Biochemist: What is the target, and where does the binder sit?

Structural biologist: It is an ArsR/SmtB family transcription factor from an unclassified Clostridium. An 89-residue minibinder lays two helices across a site formed by target helices, loops and strands. Nothing here is measured: all structures and outcomes are computed predictions.

Biochemist: The target sequence is: MNNPISLNKLEATLKILSDRTRLIILFKLKNSELCVCDIVETLRISQPAVSQHLRKMKDLEIITEEKRGQWSYYKINKNNVLYDLIQDIIDKVELD

The starting binder is: SPEIEEKIGELERKAFRIMRALFEEADKDPSKKALVEEMRAILQDFIRLLDEHGTSFEIIREALRKLKEALERAGAKELIEIFDRILAQ

A model of the two together, with the target as the first chain:
Amino acid sequence: MNNPISLNKLEATLKILSDRTRLIILFKLKNSELCVCDIVETLRISQPAVSQHLRKMKDLEIITEEKRGQWSYYKINKNNVLYDLIQDIIDKVELD
Amino acid sequence: SPEIEEKIGELERKAFRIMRALFEEADKDPSKKALVEEMRAILQDFIRLLDEHGTSFEIIREALRKLKEALERAGAKELIEIFDRILAQ
Repeated sequence: MNNPISLNKLEATLKILSDRTRLIILFKLKNSELCVCDIVETLRISQPAVSQHLRKMKDLEIITEEKRGQWSYYKINKNNVLYDLIQDIIDKVELD
Repeated sequence: SPEIEEKIGELERKAFRIMRALFEEADKDPSKKALVEEMRAILQDFIRLLDEHGTSFEIIREALRKLKEALERAGAKELIEIFDRILAQ
């Protein structure tokens, strides 16, 4: 049996994924765990804006956070029920 | 202005590069544990102020000033060299 996913959860997840910045962050995370400082450096957006994007994705369990020394690192959550869908989406991405 | 916002962003990125480099080096030396704790408090306060007020020259420069003063009090010459090198880039 395929375990159906609630329409509400799918909708919320797709809405979070429909942001250009969050898609770029996820693309960077597919092969590498990153801290806020890495994201600020590479995307050239402010720390408060990065933190807000990360919080939205973390609240839907799209990414997870792990403390390493003084920094929090983020990675795509392999245990998310939509993990395979998220991976399929970002595997199609080519950054302009 | 967009020019001013870009310069603020450049300084913010540089501040994070400085902090990251300092922690990486200081964490190698157990005798610097007190300095590392002070630097952690500065980093935590920096992030909190950015979150509450947005990015600004004042917040960034104050964090860098506190960080430099902490390094000077600890006599951490090699860390001061790292700080100055990255700041000059």

Binder L43 rests against target W71, and binder D51 hydrogen-bonds to target Q47. True or false: L43S/D51P strengthens predicted binding.

Structural biologist: False; predicted binding gets far weaker, with no reliable placement of the binder. Serine may give up hydrophobic contact and proline may distort helix 2, but their effects cannot be separated.

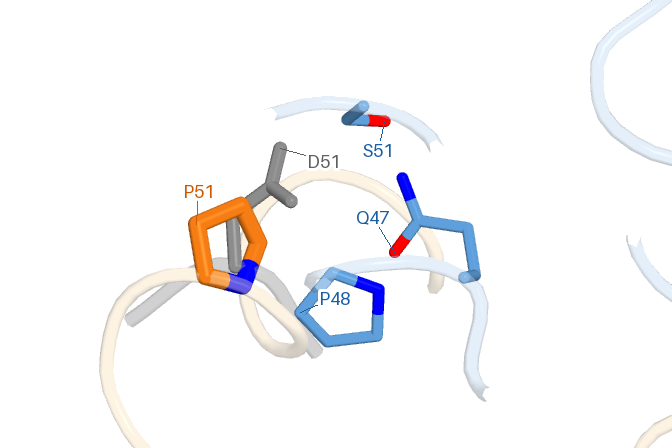
D51P overlaid on the parent's pose near target Q47, P48 and S51, with the old side chain gray, the new one orange and target residues blue. The close-ups each come from a single predicted structure, whose polar contacts are dashed; some don't hold up in repeat predictions, and the text doesn't count them.

Biochemist: Binder D27, in helix 1, only grazes target Q70. How would you characterise the effect of D27N?

Structural biologist: Unfavourable: modelled binding suffers. The asparagine hydrogen-bonds to Q70 and binder R17 gains packing against target E41, but binder R20 loses its hydrogen bond to target Y73, which may outweigh those gains.

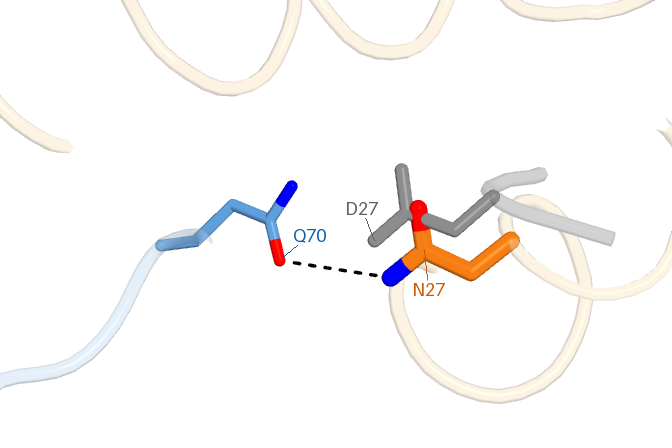
D27N beside target Q70.

Biochemist: Binder R17 and R20 form salt bridges with target E41 and D38, respectively, and R20 also contacts target C37, W71 and Y73. Is R17K/R20F expected to bind less well than the parent sequence?

Structural biologist: Yes, much weaker binding is predicted, and no dependable pose emerges. Phenylalanine cannot pair with an acid and lysine has a shorter reach than arginine, so either replacement could contribute.

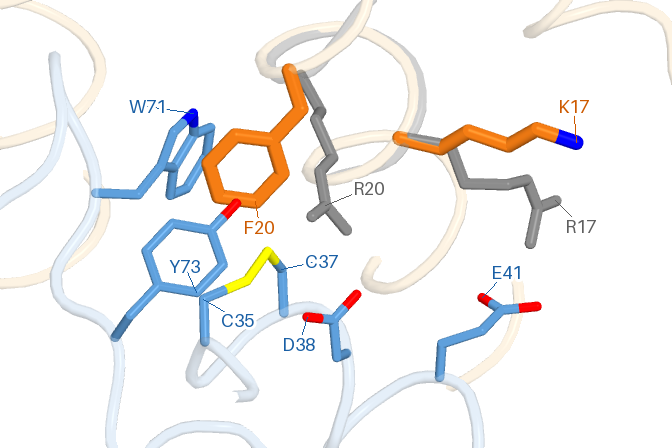
R17K/R20F overlaid on the parent's pose near target C37, D38, E41 and W71.

Biochemist: Binder L50, in helix 2, lies against target Q47 and P48. Is L50G enhancing, neutral or detrimental for computed affinity?

Structural biologist: Enhancing, in the prediction, so this variant becomes the parent sequence. Glycine hardly reaches those residues, but binder F16 now meets target V40, and binder I47 meets target Q47. Removing bulk may let the helices settle more closely, although binder R20 loses its bond to target Y73 and binder R40 its packing against target Q70.

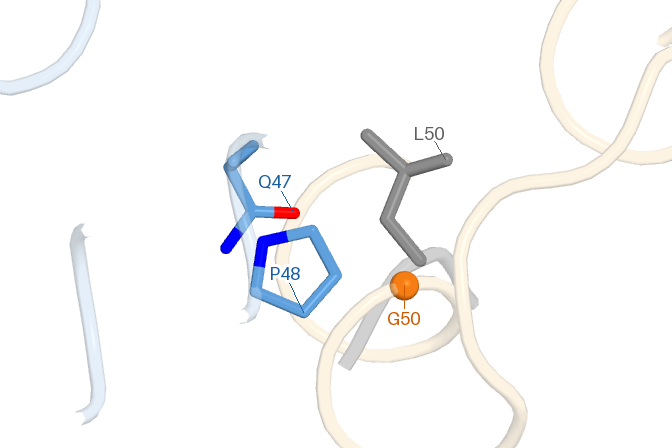
L50G beside target Q47 and P48.

Biochemist: In this new parent sequence, binder R20 still pairs with target D38. True or false: R20W strengthens modelled binding.

Structural biologist: False; computed binding is far weaker. The binder adopts a different pose, with the tryptophan against target K9 and L60. The salt bridge probably helps specify where helix 1 docks.

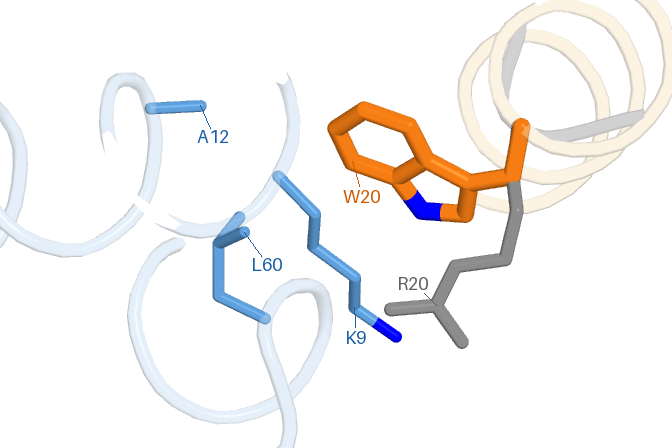
R20W near target K9, A12 and L60, with the old binder overlaid on the new pose.

Biochemist: Binder R13, in helix 1, lies across target V40, E41 and R44, close to that arginine's like charge. Characterise the effect of R13D.

Structural biologist: Strongly unfavourable: predicted binding suffers, and the binder's position becomes uncertain. Reversing the charge might seem to suit R44, but aspartate is probably too short to preserve the packing and may repel E41.

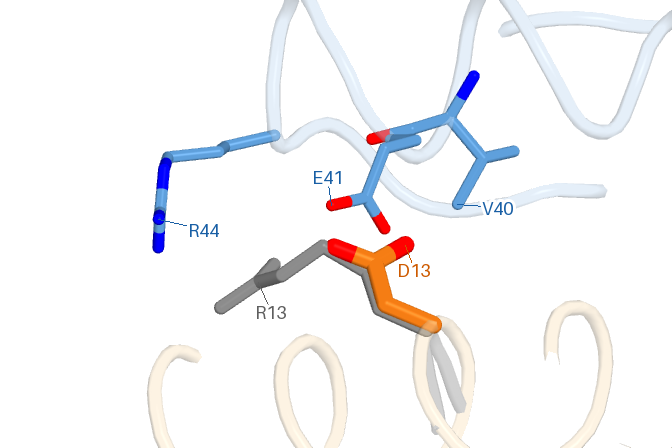
R13D overlaid on the parent's pose near target V40, E41 and R44.

Biochemist: Binder D51 hydrogen-bonds to target Q47. Would the D51S variant be expected to bind less well?

Structural biologist: Yes, far weaker binding is expected. Serine keeps a hydrogen bond to Q47, so the contacts do not explain the drop. The lost negative charge may matter.

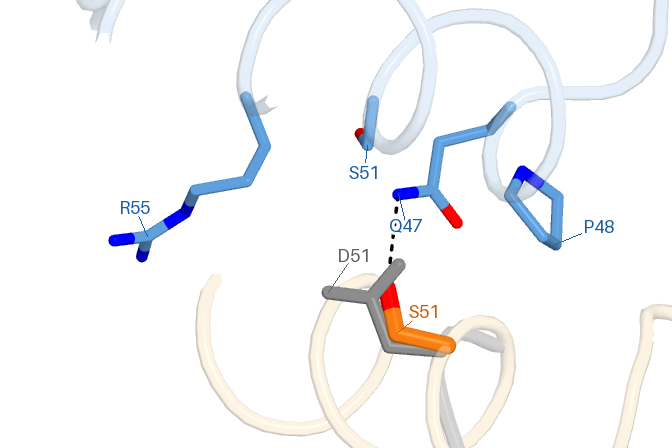
D51S near target Q47, P48, S51 and R55.

Biochemist: Binder M19 leans on target W71, while binder G50 just brushes target Q47 and P48. How would you classify M19F/G50I?

Structural biologist: Strongly detrimental to predicted affinity. Phenylalanine contacts W71 and isoleucine contacts Q47 and P48, but binder F16, F23 and I47 lose target V40, W71 and Q47, respectively. Refilling position 50 may undo the closer fit, though this pair cannot isolate that.

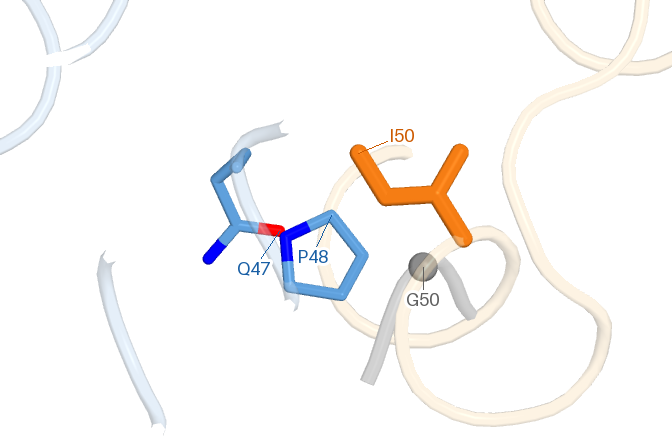
G50I beside target Q47 and P48.

Biochemist: Binder R13 covers target V40, E41 and R44, and binder R20 pairs with target D38. True or false: R13Y/R20K is predicted to strengthen binding.

Structural biologist: False; modelled binding falls sharply, without a trustworthy pose. Keeping a positive charge at position 20 is not enough here, but either replacement could be responsible.

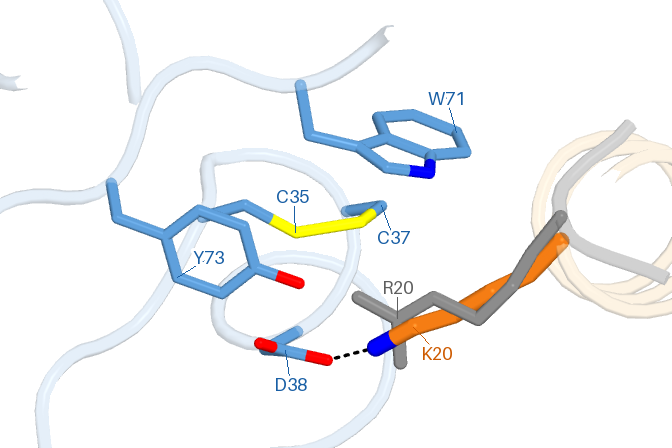
R20K near target C37, D38, W71 and Y73.

Biochemist: Binder G54, in the loop after helix 2, lightly touches target P48. Characterise the effect of G54P.

Structural biologist: Very unfavourable for computed binding. Proline makes no consistent target contact, although binder D51 gains a salt bridge with target R55. The loop may need a backbone shape that glycine allows and proline forbids.

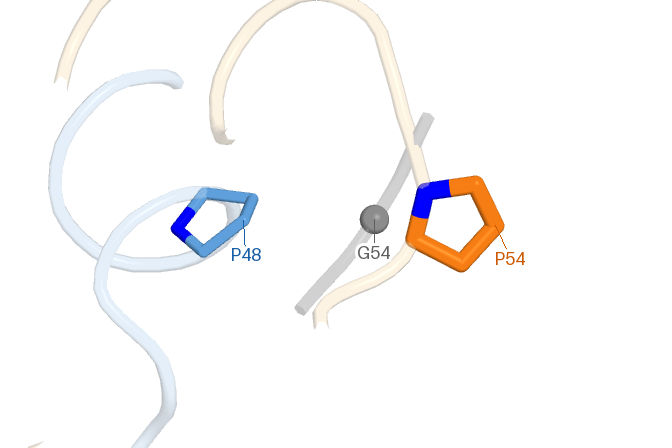
G54P beside target P48.

Biochemist: R13Y/G54M replaces that same glycine and the binder arginine covering target V40, E41 and R44. Is this variant expected to bind less well than the parent sequence?

Structural biologist: Yes, far weaker binding is predicted, and no convincing complex forms. Both variants containing R13Y lose a defined pose, which casts suspicion on the tyrosine, but neither tests it alone.

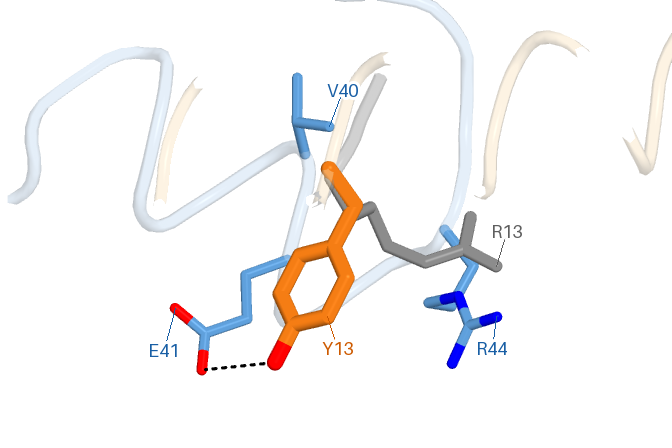
R13Y near target V40, E41 and R44.

Biochemist: Binder F16, in helix 1, nestles among target C37, V40, Q47 and W71. Is F16I enhancing, neutral or detrimental?

Structural biologist: Detrimental, by a large predicted margin. Isoleucine retains only C37 and V40. Binder M19 and F23 also lose target W71, and binder R13 loses its packing against target E41. The broad ring seems to span the site and position its neighbours as a smaller, branched side chain cannot.

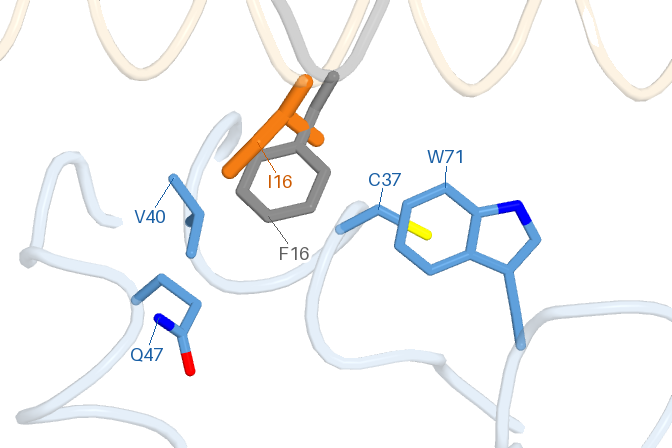
F16I among target C37, V40, Q47 and W71.

Biochemist: Binder M19 sits against target W71. True or false: M19I strengthens computed binding.

Structural biologist: False; predicted binding gets weaker. Isoleucine still touches W71, but binder F23 no longer does, as also happens in the variant containing M19F. Flexible methionine may let both binder residues share the tryptophan.

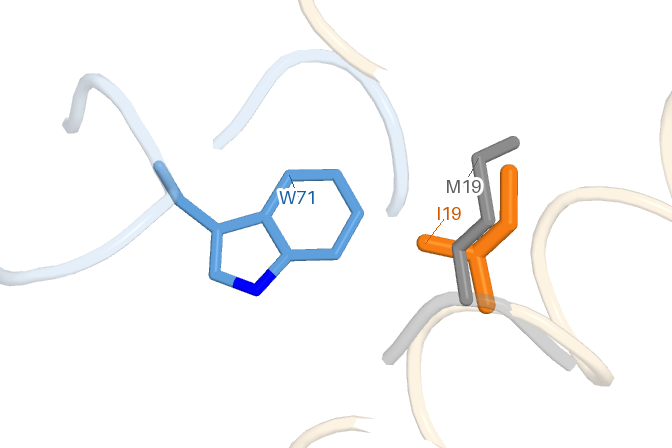
M19I beside target W71.

Biochemist: Return to binder D51 and its hydrogen bond to target Q47. Characterise the effect of D51M.

Structural biologist: Unfavourable: modelled binding suffers. Methionine lies against target P48 and S51 instead, which apparently does not make up for losing the carboxylate.

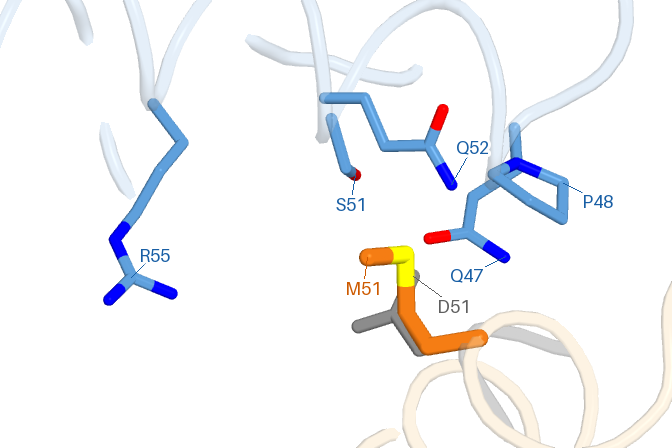
D51M near target Q47, P48, S51, Q52 and R55.

Biochemist: D51G removes that hydrogen-bonding side chain altogether. Would this variant be expected to bind less well?

Structural biologist: Yes, weaker binding is predicted. Glycine merely skims target P48. Serine, methionine and glycine all fall short, suggesting that aspartate itself matters, though the contacts do not show why serine fares worst.

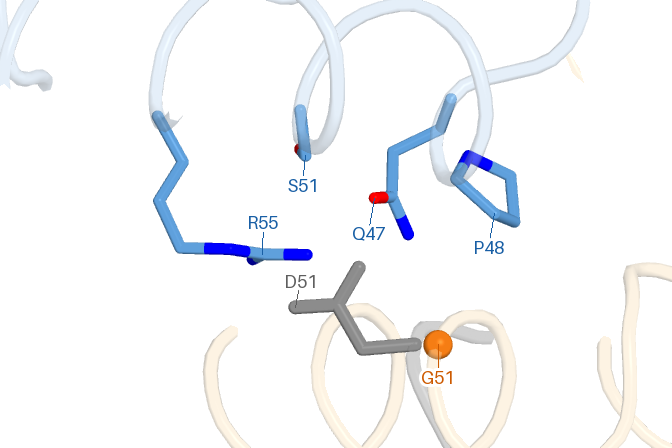
D51G near target Q47, P48, S51 and R55.

Biochemist: In the parent sequence, binder D27 and R40 both hydrogen-bond to target Q70, and R40, in helix 2, lies near positively charged target K67. Classify the effect of D27N/R40D.

Structural biologist: Enhancing for predicted affinity, and this variant becomes the parent sequence. The asparagine hydrogen-bonds to Q70 while the aspartate rests against it. Relief of repulsion from K67 is plausible, since D27N alone is unfavourable in the starting binder. However, that background differs and R40D is never tested alone, so the credit belongs to the pair.

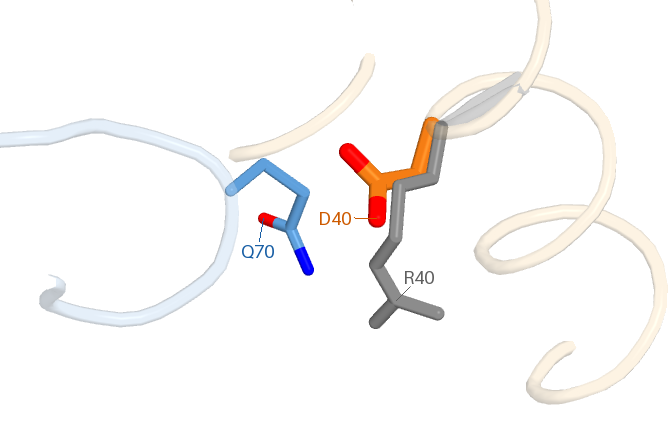
R40D beside target Q70.

Biochemist: Binder R13 still stretches over target V40, E41 and R44. True or false: R13Q is predicted to strengthen binding.

Structural biologist: False; computed binding gets much weaker. Glutamine scarcely reaches V40 and R44, and binder R17 loses its salt bridge to target E41, although binder R20 gains contact with target C37. Arginine's long reach seems worth the nearby like charge.

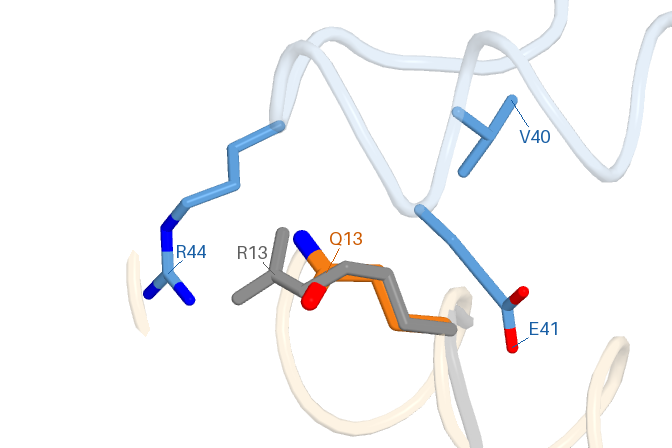
R13Q near target V40, E41 and R44.

Biochemist: With binder R13 on that same patch and binder I47 against target Q47, how would you characterise R13W/I47L?

Structural biologist: Highly unfavourable: predicted binding suffers. Tryptophan contacts target V40 and R44 but not E41, leucine keeps target Q47, and binder R17 again loses its salt bridge. The resemblance to R13Q points to position 13, without clearing I47L.

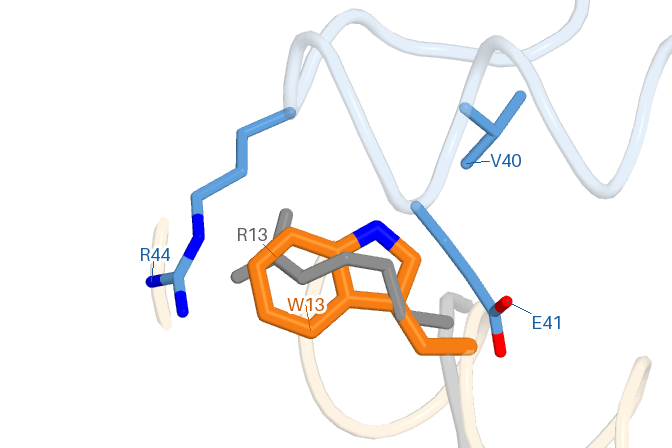
R13W near target V40, E41 and R44.

Biochemist: Which design is best overall?

Structural biologist: The one carrying D27N/R40D/L50G. It is predicted to be far better than the start, with a confidently modelled interface. Its sequence is: SPEIEEKIGELERKAFRIMRALFEEANKDPSKKALVEEMDAILQDFIRLGDEHGTSFEIIREALRKLKEALERAGAKELIEIFDRILAQ

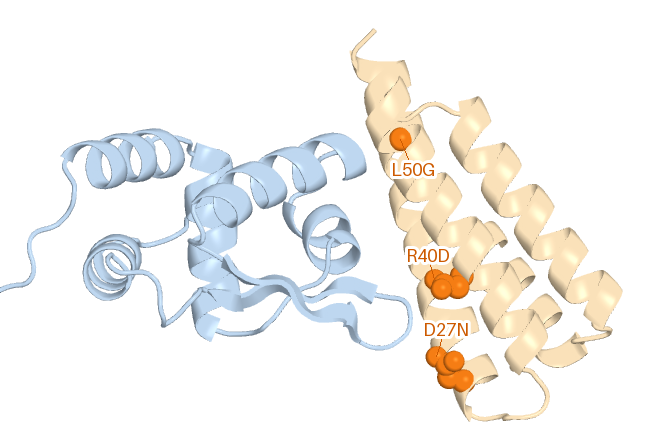
The whole final complex, with the target pale blue, the binder pale orange and side chains that differ from the start as orange spheres.

Biochemist: What does this target want from a binder?

Structural biologist: On binder helix 1, the predictions favour aromatic F16 at the centre of the site, with flexible M19 and aromatic F23 against target W71. They also favour long, positive side chains: binder R13 across target V40, E41 and R44, and binder R17 and R20 paired with target E41 and D38.

Near target Q70, they favour binder N27 and D40 together. Along binder helix 2, the best design keeps hydrophobic L43 and I47 against target W71 and Q47, with tiny G50 making room and D51 hydrogen-bonding to target Q47.

They argue against shortening the helix 1 arginines or making them aromatic, branching at binder positions 16 or 19, bulk at 50, losing the aspartate at 51, and proline at 54. A replacement that keeps or adds a contact can still lower predicted affinity, often while its neighbours lose theirs.